Designing a small helical binder for the ribonuclease VapC

The target is VapC, a ribonuclease from the Terrabacteria group, best known as the toxin half of a bacterial toxin-antitoxin pair. The sequence used here may be one domain of it.

Target sequence: MTYLFDTDRAADWLNGRADARQLVTRLLPTGIAISAVSYAEIVEGILGGRDPAREEEGFQTFLRAIPVLGIDAAIARRTGELRLDLRRRGLGVNHRALDLFVAATALEHGLTLVTRNTRHYRDVPGLTLYQDA

The binder is a 64-residue minibinder.

Starting binder: SKEELLADAAKRFPKSSPVYQFLLRLVEAKPGESVAPPKGVTDPATREYMSDFLARLVEVPRNQ

Predicted structure:
């Protein structure tokens, strides 16, 4: 397990976007996971979408190859540490509260975060961001 | 269909191979199970096949 997909990349794949398909082609053999935060956000999109039953089936099939990493006490503690560190540096935390749980998940599992939204994570110490070539 | 996807995979990979076994387990996985991909797959065509298989499996809803 090497990569953590953020919600945007997982959703892009589920929607059939060519760039997300190329990422999975490249990264799946090394191991891809999603966080519990991304699970919740994808479920929200499915239940608010056009065909929830079919979209749910697709999501469950995707999860056969891409496990969900839960939030345990270690991840929750790491999130609190990140929030305090960023706050002491004068940086915003409230607008990205869920993103900091994603970052903590990546840090606790030693994963490289794969996201389109690198600006939200660039200031998180120790976090490795996937650089798409 | 799921059967057609596996039949196509069997043409490309021995059924004893780690790649075929991964694809078989993807088809057979139960709710809540996740299947680890085989380690050390570096061949680009094989990586593309594995990724395409997953994508095609997501699009096979009519048997459920």

Every structure and verdict below is a prediction model's view of the interface, not a lab result.

The site is mostly helical. The target offers greasy surface at Trp13, Pro29 and Ala65, small polar spots at Thr25 and Thr61, and several arginines, including Arg21 and Arg64. The starting binder meets it with its second helix, the loop that follows, and its third helix. Each round makes one or two changes to the best design so far, called the parent, and a variant replaces the parent only if it is predicted to do better.

1. The first change is Glu48Gln, on the binder's third helix. Glu48 makes only a faint contact with the target's Thr25. The swap is tolerated, with a score about level with the parent's, and the parent stays. Gln48 rests more firmly against Thr25. Glutamine is about as long as glutamate but uncharged, so the charge probably matters little here.

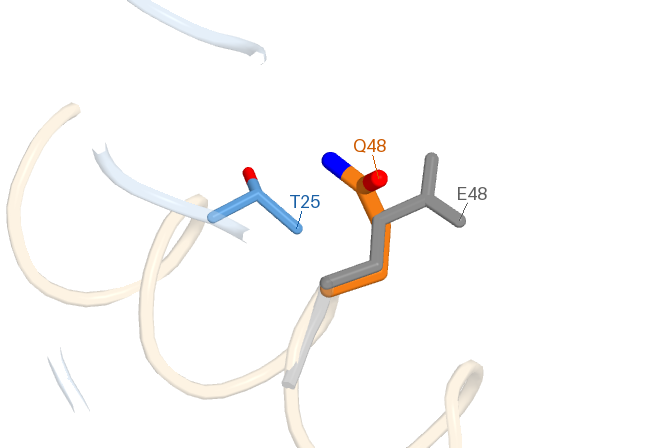
Glu48Gln beside the target's Thr25, with the old side chain in gray, the new one in orange and the target in blue. Here and below, any dashes link polar atoms that lie close in one sampled model; the text goes by what most predictions agree on, which may be fewer bonds.

2. Two changes come together: Ser34Thr in the loop and Leu54Glu on the third helix. Ser34 touches the target's Pro67, while Leu54 lies against Trp13 and Ala65. The pair is predicted to be strongly damaging, and the parent is kept. The model no longer places the binder with confidence, so there are no new contacts to read. A charged glutamate in a greasy spot is a likely cause, though the threonine is not cleared.

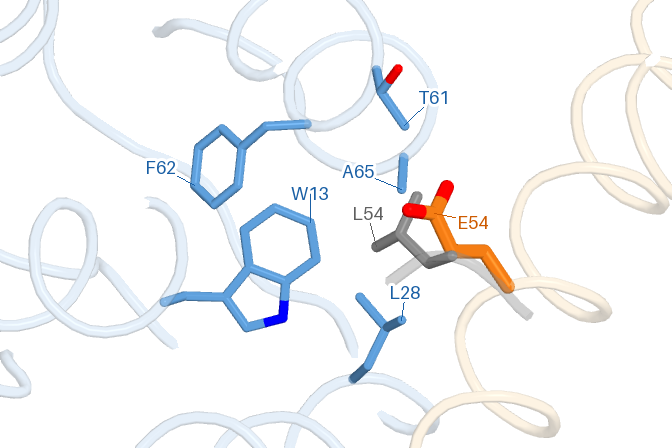
Leu54Glu near the target's Trp13, Leu28, Thr61, Phe62 and Ala65.

3. Next come Leu26Gln on the second helix and Glu59Tyr on the third. Leu26 covers the target's Arg64 and Ala65, and its backbone hydrogen-bonds to Arg64. Glu59 has no lasting contact. By the score the variant is far inferior, so the parent remains. Its pose is too uncertain to interpret. Polar glutamine may cover Ala65 less well than leucine, but the two changes cannot be separated.

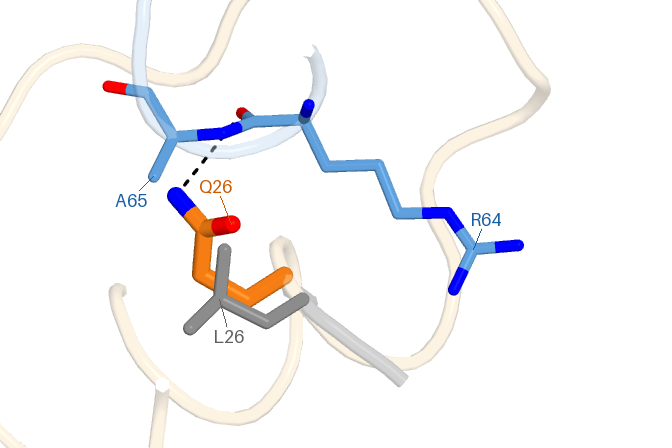
Leu26Gln near the target's Arg64 and Ala65.

4. Glu48Asp returns to the residue that lightly touches the target's Thr25. This time the change is predicted to weaken binding, and the parent holds its place. No reliable pose emerges. Aspartate keeps the charge but is shorter, so reach may count for more than charge at this position.

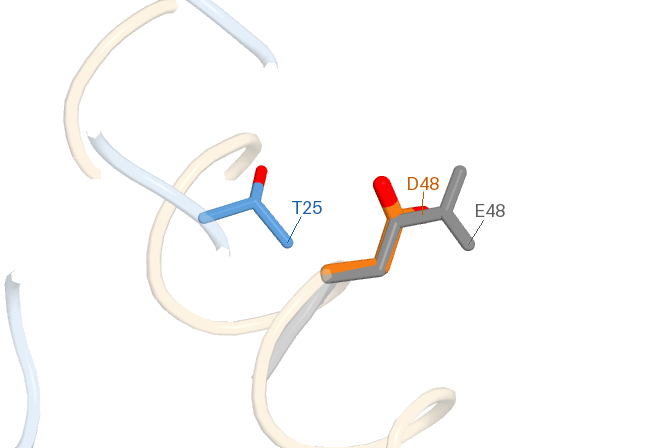
Glu48Asp beside the target's Thr25.

5. Val58Tyr and Pro61Trp both fall near the end of the third helix. Val58 nestles against the target's Trp13, Gly58 and Thr61; Pro61 has no lasting contact. Together they are damaging by prediction, and the parent is unchanged. The variant's placement is unreliable. Two bulky aromatic rings may be too large for this stretch, but which one hurts more is unknown.

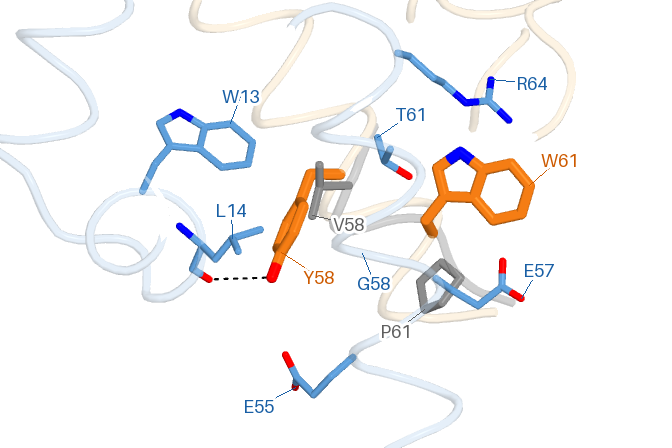
Val58Tyr and Pro61Trp near the target's Trp13, Leu14, Glu55, Glu57, Gly58, Thr61 and Arg64.

6. Here Val27Ile on the second helix joins Leu57Phe on the third. Val27 just grazes the target's Arg64, and Leu57 sits against Thr61. The prediction is much weaker binding, so the parent stays. Again the model settles on no dependable pose. Phenylalanine's larger ring may not fit where leucine did, though the pair leaves that open.

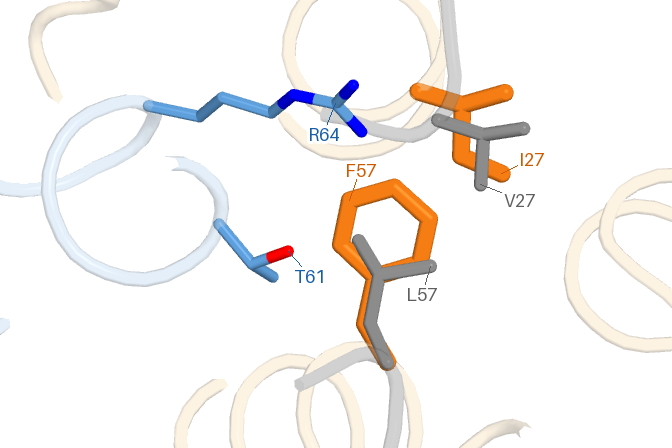
Leu57Phe and Val27Ile near the target's Thr61 and Arg64.

7. Ala29Tyr, in the loop, is paired with Pro61Asn. Ala29 touches the target's Arg64, and Pro61 still has no lasting contact. This pair is predicted to strengthen binding by a wide margin and becomes the new parent. Tyr29 stays against Arg64, while Asn61 hydrogen-bonds to Thr61. The binder's Arg62, itself unchanged, now hydrogen-bonds to the backbone of Leu14, forms a salt bridge with Glu55 and lies along Arg54. Lys2 no longer crowds the like-charged Arg64, though Ser34 loses Pro67. Asparagine can offer a polar side chain where proline cannot, which may help, but the credit is shared for now.

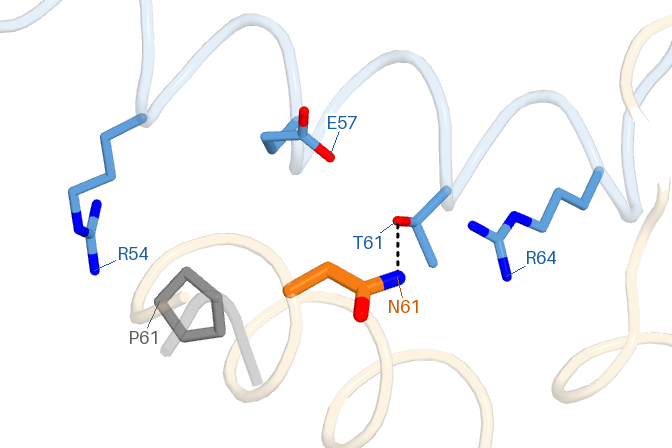
Pro61Asn near the target's Arg54, Glu57, Thr61 and Arg64.

8. Val27Ile is tried again, now with Arg62Glu. Val27 still only grazes Arg64. Arg62 has the contacts just described and also touches the target's Gly58. By the score the variant is inferior, and the parent carries on. Ile27 changes little. Glu62 pairs with Arg54 instead, but the links to Leu14 and Glu55 vanish, as does a salt bridge between the binder's Glu59 and Arg54. Reversing the charge seems to trade one ionic partner for another at a net loss.

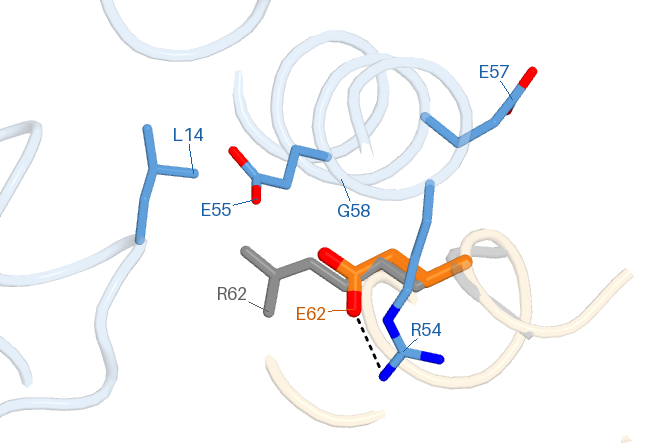
Arg62Glu near the target's Leu14, Arg54, Glu55, Glu57 and Gly58.

9. Arg47Glu and Arg62Trp each replace an arginine on the third helix. Arg47 hydrogen-bonds to the backbone of the target's Arg26 and rests on Pro29; Arg62 holds Leu14 and Glu55. The outcome is a large predicted loss, so the parent is retained. Glu47 keeps only Pro29, and Trp62 keeps Arg54 and Gly58. Tryptophan cannot form the salt bridge to Glu55, a plausible part of the cost, with Glu47 possibly adding to it.

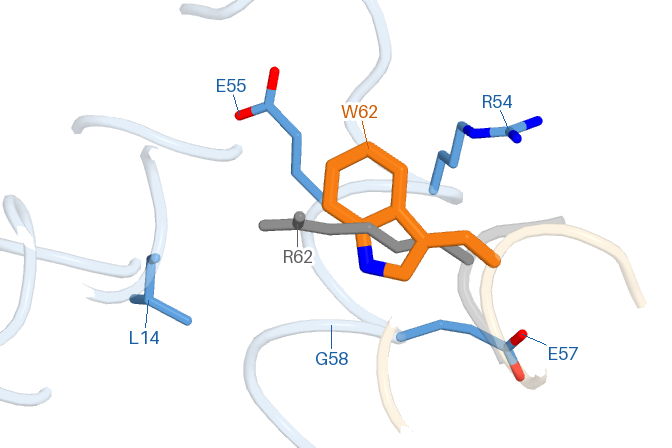
Arg62Trp near the target's Leu14, Arg54, Glu55, Glu57 and Gly58.

10. Leu54Ala stands alone, so its effect can be read directly. Leu54 covers the target's Trp13 and Ala65. Cutting it back is strongly damaging by prediction, and the parent survives. No trustworthy pose is left. Alanine is still nonpolar but much smaller, which suggests that this spot needs greasy bulk.

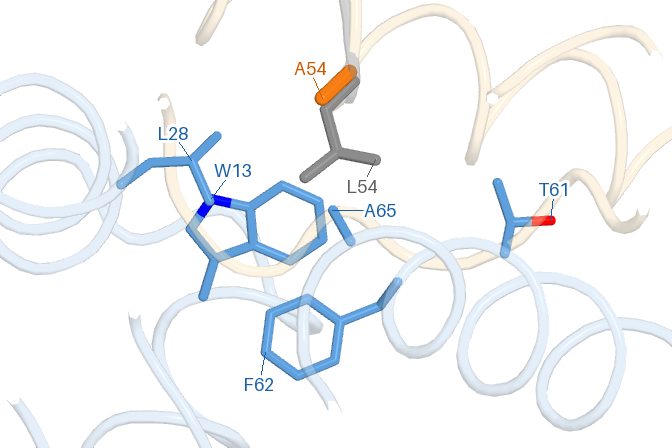
Leu54Ala, laid onto the earlier design's pose, near the target's Trp13, Leu28, Thr61, Phe62 and Ala65.

11. Arg47Met and Leu54Ile are made together. Arg47 has its bond to Arg26 and its contact with Pro29; Leu54 has Trp13 and Ala65. The pair is predicted to be advantageous and becomes the new parent. Met47 now lies against both Arg26 and Pro29, while Ile54 keeps Trp13 but loses Ala65. Methionine's flexible, nonpolar chain may suit Pro29, although the gain belongs to the pair.

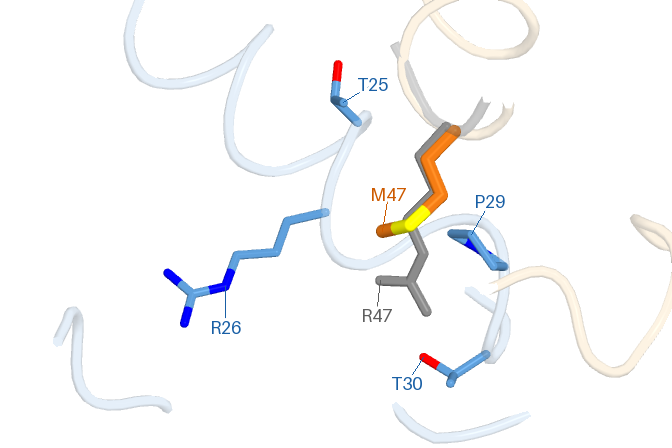
Arg47Met near the target's Thr25, Arg26, Pro29 and Thr30.

12. Leu26Met comes with Asn63Gln near the binder's end. Leu26 has its contacts with Arg64 and Ala65, and Asn63 lightly brushes Arg54. The pair is far inferior by the score, and the parent stands. Yet Met26 keeps every contact leucine had. Gln63 loses its brush with Arg54, Pro37 leaves Pro29 and Val58 leaves Phe62, while Val35 gains Arg64 and Met47 gains Thr25. These modest shifts do not explain so large a drop.

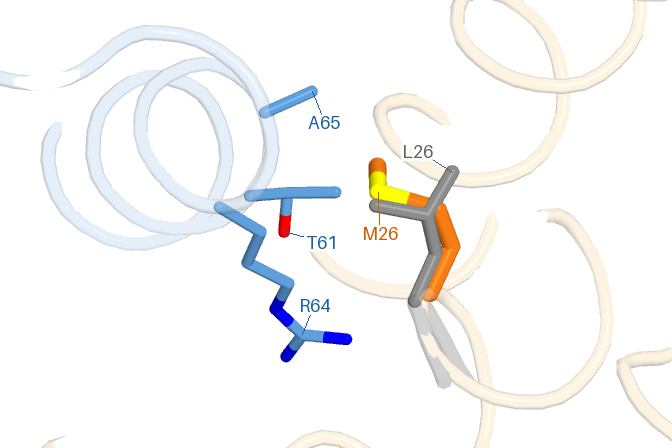
Leu26Met near the target's Thr61, Arg64 and Ala65.

13. Tyr29Ala puts the starting residue back in the loop. Tyr29 lies against the target's Arg64. The change is predicted to strengthen binding, and this variant becomes the parent. Ala29 still touches Arg64. Elsewhere, Val27's backbone gains a hydrogen bond to Arg64, Met47 reaches Thr25 and Ile54 recovers Ala65. A smaller side chain may let the neighboring parts settle closer.

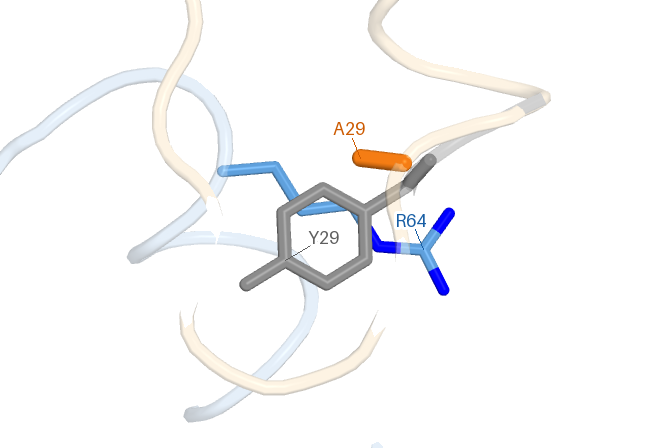
Tyr29Ala beside the target's Arg64.

14. Ala10Ser, on the first helix, is joined by Asn61Asp. Ala10 has no lasting contact, and Asn61 hydrogen-bonds to the target's Thr61. The score hardly moves, so the parent is kept. Ser10 is idle too. Asp61 keeps the bond to Thr61 and adds a salt bridge with Arg64, but Lys2 again sits near that like-charged arginine, and Val27's backbone bond is lost. The gains and losses may roughly cancel.

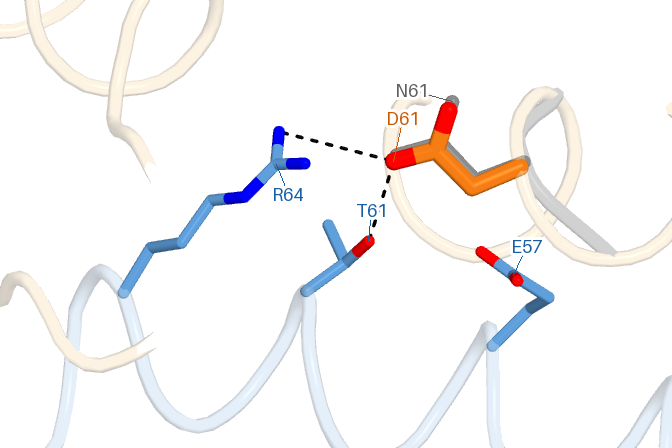
Asn61Asp near the target's Glu57, Thr61 and Arg64.

15. Val58Asn and Arg62Leu strike the third helix twice. Val58 fills in against the target's Trp13, Gly58, Thr61 and Phe62; Arg62 holds Leu14 and Glu55. Binding is predicted to be far weaker, and the parent remains. The pose cannot be trusted. Polar asparagine suits a greasy contact poorly, and leucine cannot pair with Glu55, so either change could be to blame.

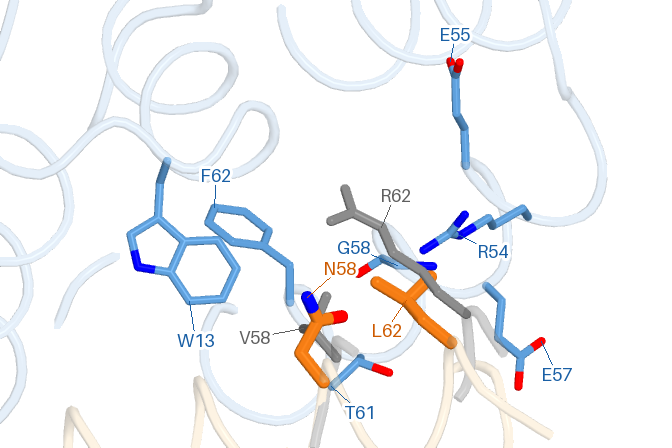
Arg62Leu and Val58Asn near the target's Trp13, Arg54, Glu55, Glu57, Gly58, Thr61 and Phe62.

16. Ser34Glu and Val35Trp are neighbors in the loop. Ser34 touches the target's Pro67, and Val35 shares a backbone-to-backbone hydrogen bond with Arg64. The pair is severely damaging by prediction, so the parent is not replaced. Glu34 loses Pro67; Trp35 lies on Arg64 without the backbone bond. Losing that bond may matter, but the two effects cannot be split.

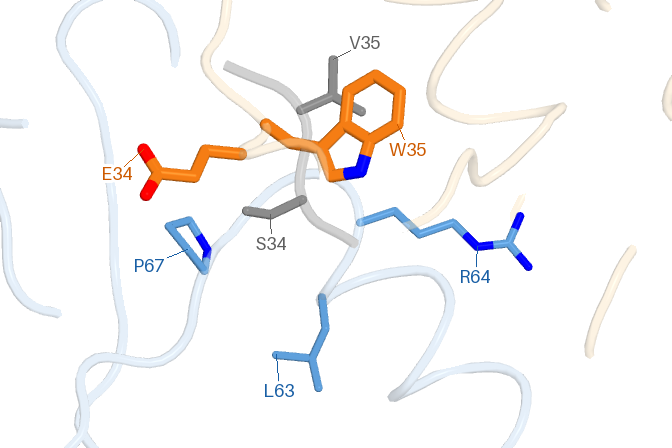
Val35Trp and Ser34Glu near the target's Leu63, Arg64 and Pro67.

The best design is therefore the one from round 13. It differs from the start by Arg47Met, Leu54Ile and Pro61Asn, with alanine again at position 29, and it is predicted to bind far better than the start.

Final binder: SKEELLADAAKRFPKSSPVYQFLLRLVEAKPGESVAPPKGVTDPATMEYMSDFIARLVEVNRNQ

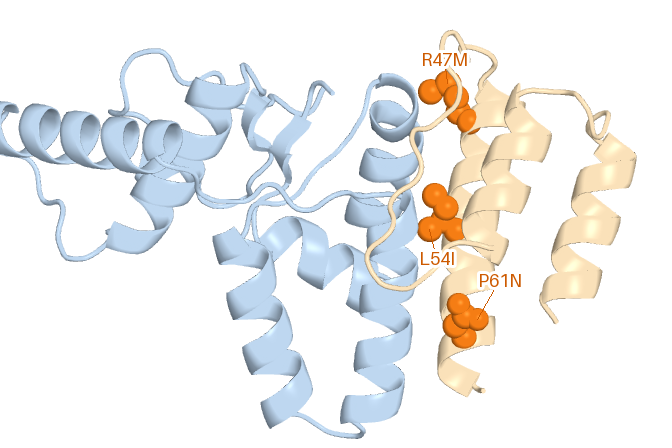
The whole final complex, with the target in pale blue, the binder in pale orange and the side chains that differ from the start as orange spheres.

What does this target want from a binder? The predictions favor a third helix with a greasy face. Position 54 needs a branched, nonpolar side chain such as leucine or isoleucine against Trp13; alanine alone fails there, and glutamate fails in a pair. Valine at 58 and leucine at 57 look best left alone, though their replacements were only tested in pairs. Methionine at 47 suits the Pro29 area, with its credit shared with Ile54.

Toward the helix's end, arginine at 62 is favored beside Glu55 and the backbone of Leu14. Glutamate, tryptophan and leucine all did worse there, each with a partner change. At 61, a small polar residue that can bond to Thr61 is favored: asparagine came in with a large gain, and aspartate was about as good. At 48, glutamate or glutamine is preferred to the shorter aspartate.

Around Arg64, the predictions favor leucine at 26, a small alanine at 29 rather than tyrosine, and a loop that keeps Val35's backbone bond. Things to avoid are charge in the greasy patch around Trp13, trimming position 54, and bulky or charged swaps in the loop at 34 and 35, where the evidence again comes from paired changes.